# Side-chain changes in a minibinder against a predicted metal-binding protein from Methanopyri

A site made of a β-strand, a neighbouring helix and a loop near the N-terminus poses a mixed chemical problem. Backbone groups need well-aligned hydrogen-bond partners, hydrophobic side chains need cover, and arginines need water or a polar partner. The target here, a predicted metal-binding protein from Methanopyri (possibly one domain of it), presents such a site to a 92-residue minibinder. All structures and changes in binding described below are computed; none is measured.

Target sequence: MPKLNQRGLVELRRELERRLVELLGKPVHVMQLTIFALPCGCVGASLEVRNIVREDAEVFRDHLRDLLREMVKWTLGKEPDLYYARLTPSGYDVVSLTGRVACDECEKNFKGAADVLPL

Starting binder sequence: HDPNVPRPIRVSIGGILVPAIVQGNILEIDFTNVGRNVIVEFKDGRLIIEIEGRPDEKLEIPLDEIIVVAVIVRVLPDDDFRVRILFKRPLQ

Initially, binder residues 37 to 42 run alongside the target's N-terminal segment, and residues 69 to 75 pair with the target strand spanning Met31 to Ala37. Each candidate is compared with the reference, the best design so far, and changes are always made to the binder.

## 1. Position 36

Arg36 to His amounts to a neutral change in predicted binding. Either side chain only grazes the target's Gln6 from this loop, so there is little interaction to lose. The starting design remains the reference.

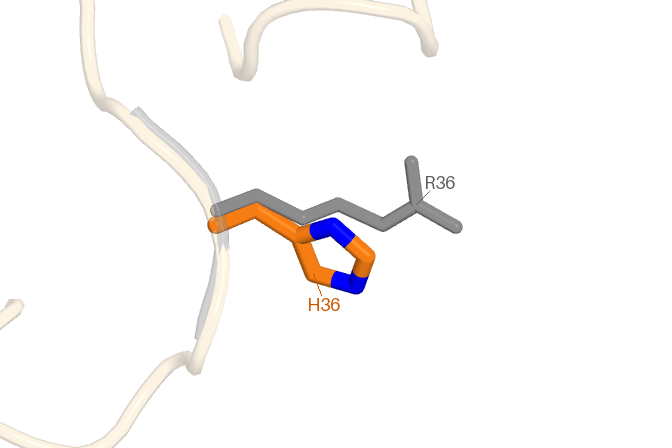
Arg36 to His, with the old side chain gray and the new one orange; target residues, blue in these close-ups, are too distant to be drawn here. The close-ups each come from a single predicted structure, whose polar contacts are dashed; the discussion ignores those that don't recur across predictions.

## 2. Position 78

With Asp78 to Glu, modelled binding is probably indistinguishable from that of the reference. The longer side chain keeps the negative charge but, like the original, finds no lasting partner on the target. Asp78 stays.

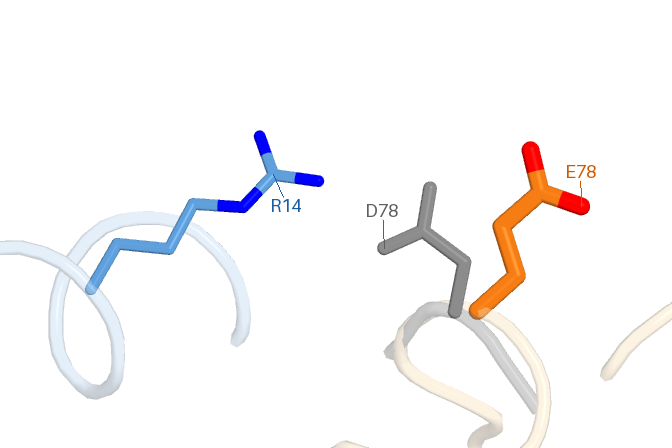
Asp78 to Glu, shown with the target's Arg14.

## 3. Position 37

The likely effect of Asn37 to Gln is weaker predicted binding. The asparagine hydrogen-bonds to the target's Asn5 and to the backbone of Gln6 and Arg7. Glutamine loses the bond to Gln6, and the binder's adjacent Val38 loses its packing and backbone hydrogen bond with the Gln6 side chain. An extra methylene seems to misplace the amide in a closely fitted network. Asn37 is retained.

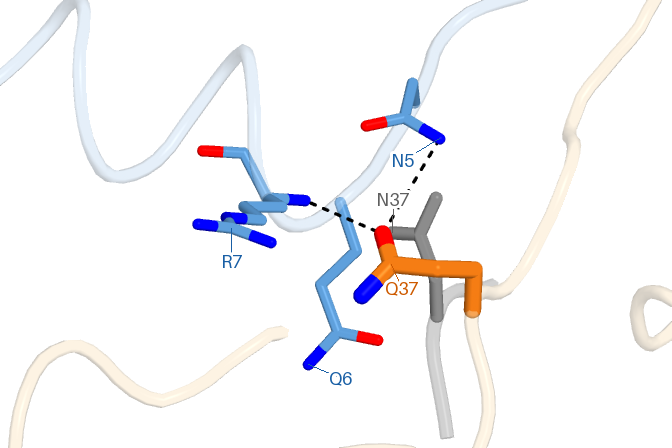
Asn37 to Gln, shown with the target's Asn5, Gln6 and Arg7.

## 4. Position 40

Val40 to Gln is a predicted setback, and valine is kept. Glutamine rests against the target's Leu4, but the backbone hydrogen bond to that residue passes from binder position 40 to Val38, and the binder's Asn37 loses its hold on target Asn5 and Arg7. Replacing a compact, strand-favoring residue with a flexible polar one apparently disturbs the alignment of this segment.

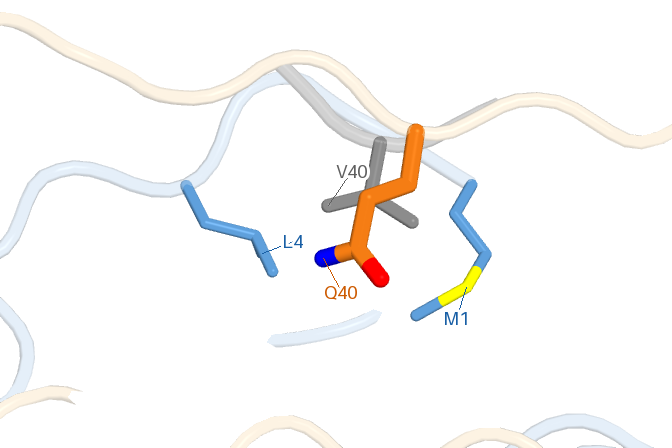
Val40 to Gln, with the old binder laid onto the new pose, beside the target's Met1 and Leu4.

## 5. Positions 36 and 81

Arg36 to Trp, together with Phe81 to Met, is predicted to bind about as tightly as the reference. Tryptophan remains peripheral to the target's Gln6. Methionine preserves the phenylalanine's packing against Gln6 but not against target Leu9, suggesting that the latter contact is dispensable in this pair. Neither change is adopted.

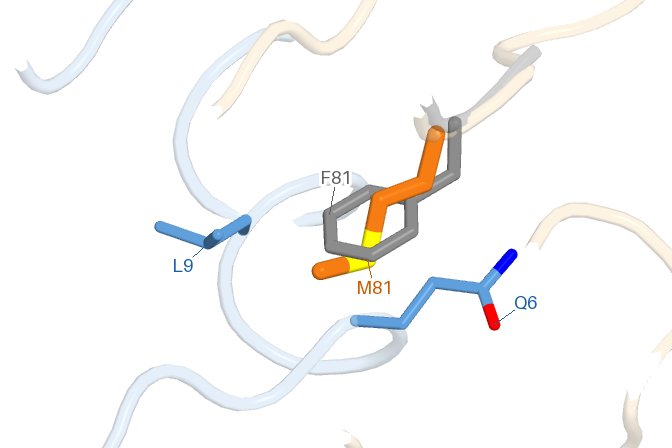
Phe81 to Met, shown with the target's Gln6 and Leu9.

## 6. Position 77

The expected effect of Pro77 to Glu is stronger binding, and this candidate becomes the reference. The contacts do not explain the gain: neither loop residue engages the target steadily, and the binder's Phe42 loses its packing against target Ala37. Removing proline frees a backbone NH, and glutamate adds negative charge to a binder facing several arginines, but either explanation is conjecture.

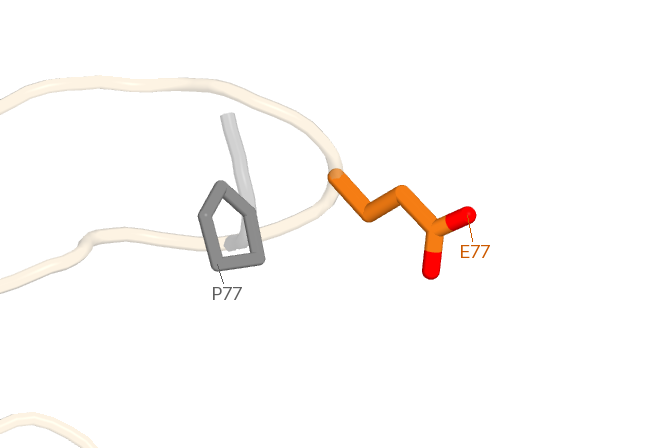
Pro77 to Glu, with no target residue near enough to be drawn.

## 7. Positions 66 and 70

Ile66 to Asp with Ala70 to Ser yields a predicted improvement, and both are carried forward. Position 66 has no steady target contact before or after, while Ser70 packs against target Leu38, where alanine only brushed Thr34, Ile35 and Phe36.

The pose also shifts, sliding the strand pairing by two residues. The target's Ala37 now pairs with binder Val71 instead of Val69, and its Ile35 with Val73 instead of Val71. Binder Phe42 regains its contact with Ala37. The new register may underlie the gain, but this candidate cannot separate the two changes.

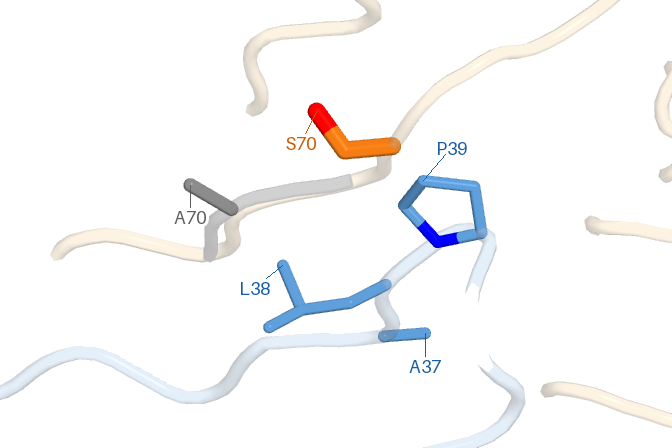
Ala70 to Ser, with the old binder laid onto the new pose, beside the target's Ala37, Leu38 and Pro39.

## 8. Position 75

Val75 to Ile probably leaves modelled binding level with the reference. Both branched side chains sit against the target's Leu9, Val10 and Arg13, and the backbone bond to Leu33 persists. Isoleucine also packs against Leu33, but binder Phe81 loses contact with Leu9, so the effects may cancel. Val75 stays.

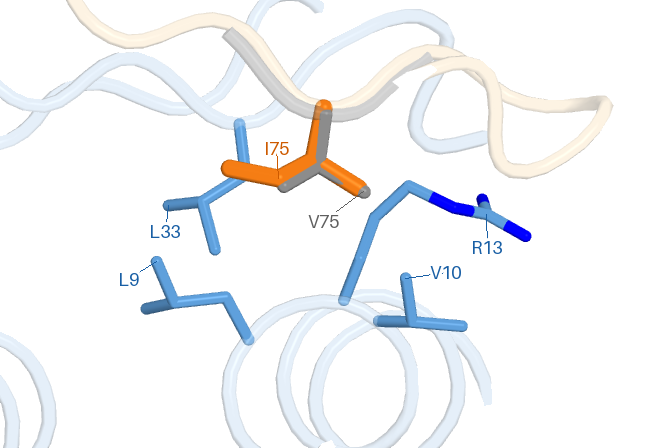
Val75 to Ile, shown with the target's Leu9, Val10, Arg13 and Leu33.

## 9. Positions 40 and 69

Val40 to Trp combined with Val69 to Trp is expected to weaken binding. Trp40 keeps the backbone bond to target Leu4 and adds packing against Leu4, Leu9 and Ile35, whereas position 69 still only skims Leu38 and Pro39. Despite this and new contacts elsewhere, binder Val38 loses its backbone bond to the target's Gln6 side chain. Crowding at position 40 is plausible, although either tryptophan could be responsible. Both are discarded.

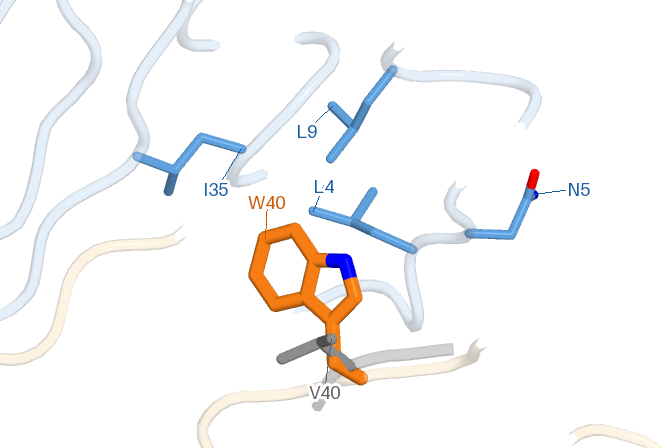
Val40 to Trp, shown with the target's Leu4, Asn5, Leu9 and Ile35.

## 10. Positions 72 and 74

Ile72 to Val with Arg74 to Thr is, on balance, neutral in the prediction. Valine largely gives up the packing against target Thr34, and threonine touches target Gln32 without arginine's hydrogen bond. These side-chain contacts appear to contribute little, and the reference is unchanged.

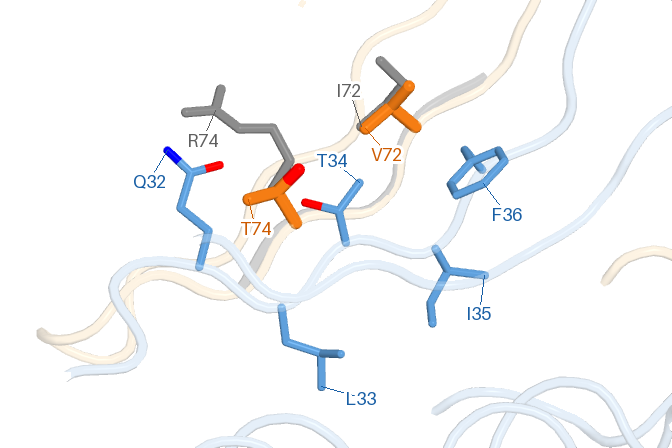
Ile72 to Val and Arg74 to Thr, shown with the target strand from Gln32 to Phe36.

## 11. Position 38

Val38 to His probably binds more loosely than the reference, according to the prediction. Histidine still touches the target's Gln6, but the hydrogen bonds from this position to the Gln6 backbone and side chain disappear, as do those from binder Asn37 to the backbone of target Gln6 and Arg7. The ring seems to obstruct the close approach that valine permits, and a salt bridge gained between binder Asp79 and target Arg13 does not compensate. Val38 is kept.

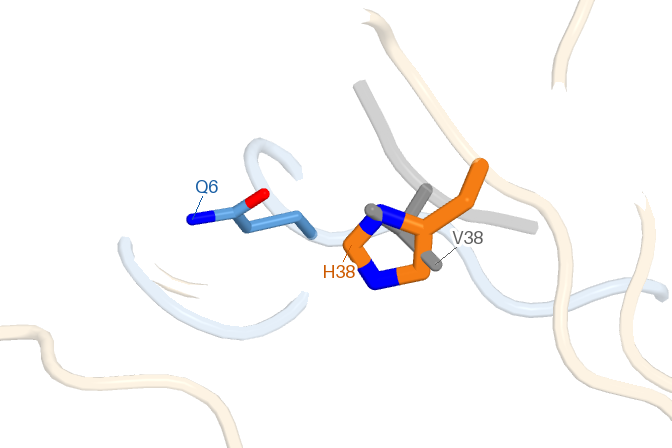
Val38 to His, shown with the target's Gln6.

## 12. Position 70

Ser70 to Ala is likely to strengthen predicted binding, and this reversion becomes the reference. Both residues pack against target Leu38, which a plain methyl group may suit better than a hydroxyl. Binder Asn37 also gains packing against target Asn5. The design now differs from candidate 6 only by Ile66 to Asp, so the gain over that candidate can be assigned to Asp66, presumably acting indirectly.

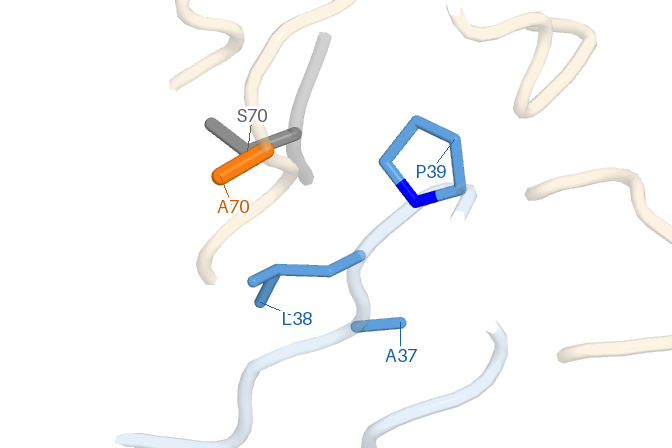
Ser70 to Ala, shown with the target's Ala37, Leu38 and Pro39.

## 13. Position 41

Glu41 to Asp comes out as a neutral change in computed binding. Glutamate lies against the target's Lys3, whereas the shorter aspartate hardly reaches Lys3 or Met1. The contact seems of little value, and Glu41 remains.

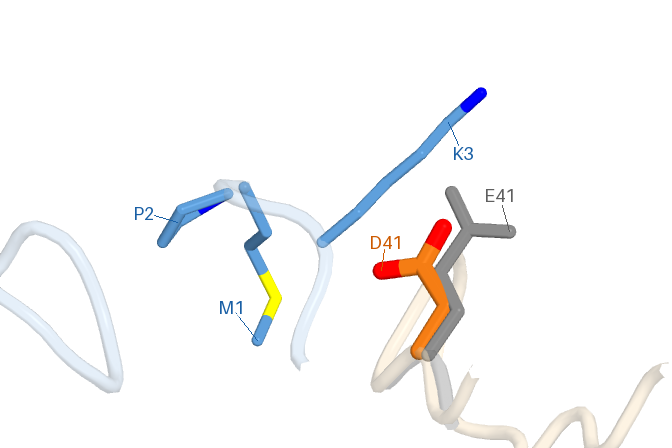
Glu41 to Asp, shown with the target's Met1, Pro2 and Lys3.

## 14. Position 68

Val68 to Leu is probably indistinguishable from the reference in predicted affinity. Both make only glancing contact with target Pro39, and binder Asn37 loses its packing against target Asn5 without evident cost. The change is not adopted.

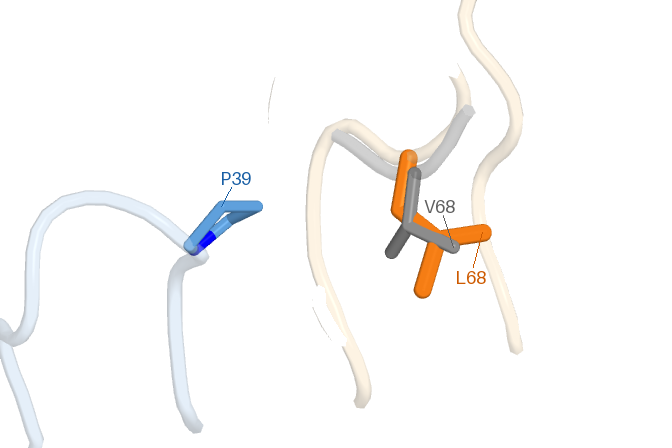
Val68 to Leu, shown with the target's Pro39.

## 15. Position 39

Ile39 to Phe is expected to make binding neither stronger nor weaker. The ring extends the packing from target Lys3 to Asn5, while binder Asn37 loses its own packing against Asn5, perhaps a simple exchange. Binder Glu50 gains a salt bridge to Lys3, and Leu63 meets target Pro39, without net benefit. Ile39 stays.

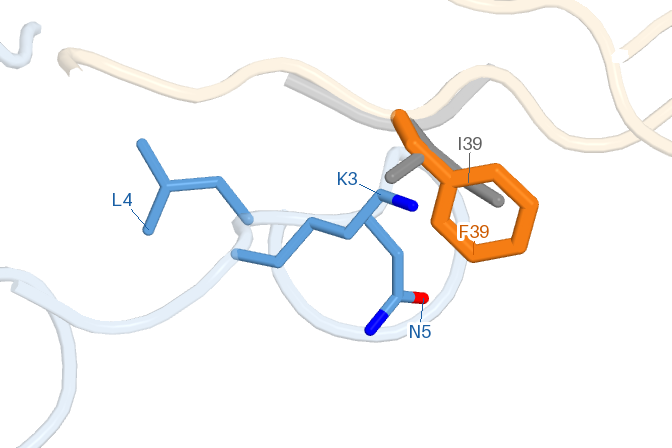
Ile39 to Phe, shown with the target's Lys3, Leu4 and Asn5.

## 16. Position 65

Glu65 to Ile is neutral overall in the prediction. Either side chain rests on target Pro39, suggesting that this contact is indifferent to charge. Small rearrangements elsewhere, including a salt bridge from binder Glu52 to target Arg7, bring no advantage. The reference keeps Glu65.

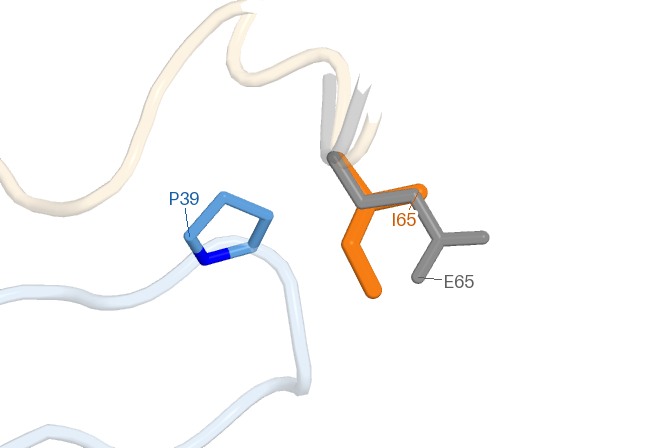
Glu65 to Ile, shown with the target's Pro39.

## 17. Positions 65 and 70

Glu65 to Ala with Ala70 to Asn probably matches the reference in modelled binding, and neither is kept. Ala65 still meets target Pro39, and Asn70 still meets Leu38, although binder Asn37 and Arg74 lose packing against target Asn5 and Thr34, respectively. Since asparagine is tolerated in this pair, polarity alone does not explain the poorer result with serine at position 70.

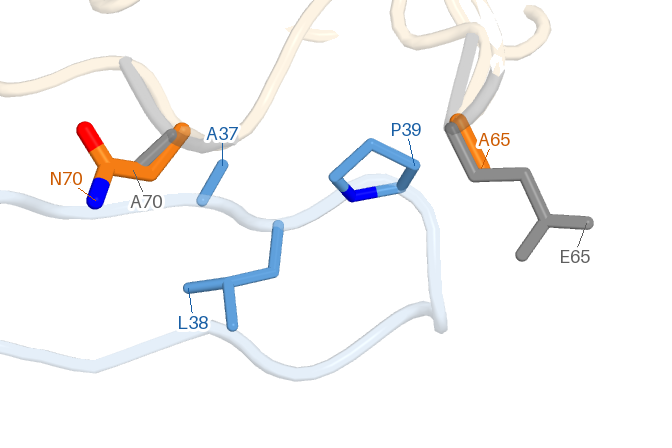
Glu65 to Ala and Ala70 to Asn, shown with the target's Ala37, Leu38 and Pro39.

## 18. Position 41

Glu41 to Leu is expected to leave binding neither stronger nor weaker. Leucine gives up the contact with target Lys3 and merely brushes Pro2. Together with the aspartate result, this suggests that neither length nor charge matters much here. Glu41 is retained.

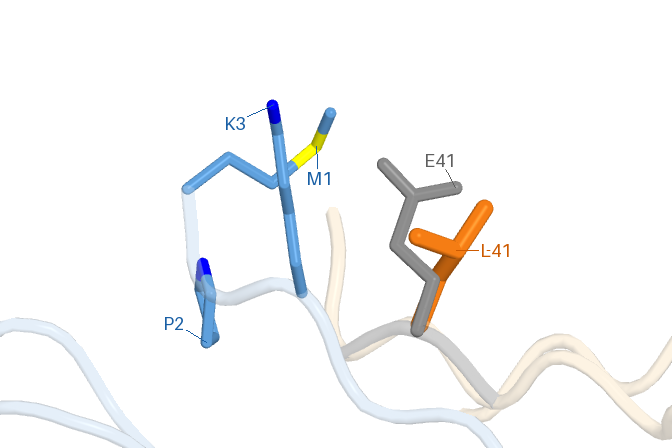
Glu41 to Leu, shown with the target's Met1, Pro2 and Lys3.

## The resulting design and what the site favors

The best design is candidate 12, which carries Ile66 to Asp and Pro77 to Glu. It is predicted to bind far better than the starting design, and its interface is modelled with confidence.

Final binder sequence: HDPNVPRPIRVSIGGILVPAIVQGNILEIDFTNVGRNVIVEFKDGRLIIEIEGRPDEKLEIPLDEDIVVAVIVRVLEDDDFRVRILFKRPLQ

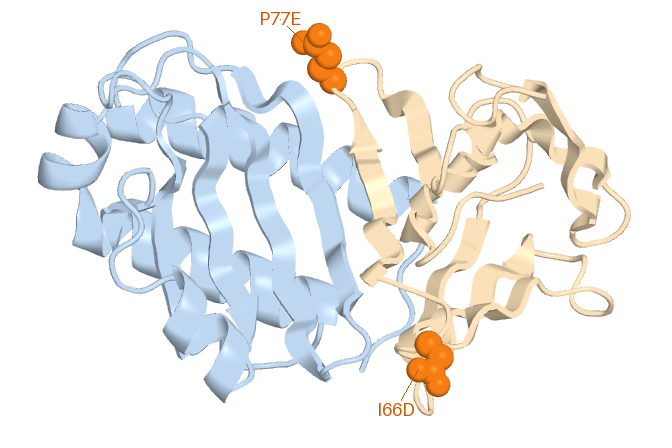
The final complex, with the target pale blue, the binder pale orange and the side chains that differ from the start as orange spheres.

The predictions favor a binder that pairs its backbone with two stretches of the target. Along the target strand, binder Val71, Val73, Val75 and Glu77 bond to Ala37, Ile35, Leu33 and Met31, respectively. In this register, the Glu77 backbone also bonds to target Arg13, an arrangement proline would suit poorly. Aspartate is preferred to isoleucine at position 66, despite lacking direct contact, and alanine to serine at position 70.

Against the target helix, position 75 accepts valine or isoleucine, while binder Asp79 forms salt bridges with Arg13 and Arg14, and Phe81 covers Gln6 and Leu9. Binder Phe42 packs among the target's Met1, Leu4, Ala37 and Leu76. The contributions of these last three binder residues are not tested individually.

The target's N-terminal segment appears least forgiving. There the predictions favor the short amide of binder Asn37 and compact valines at positions 38 and 40, and they argue against longer or bulkier replacements that disturb the hydrogen bonds to target residues Leu4 to Arg7. Binder positions 36, 39, 41, 65, 68, 72, 74 and 78 tolerate the changes tried, and additional contacts alone do not reliably improve predicted binding.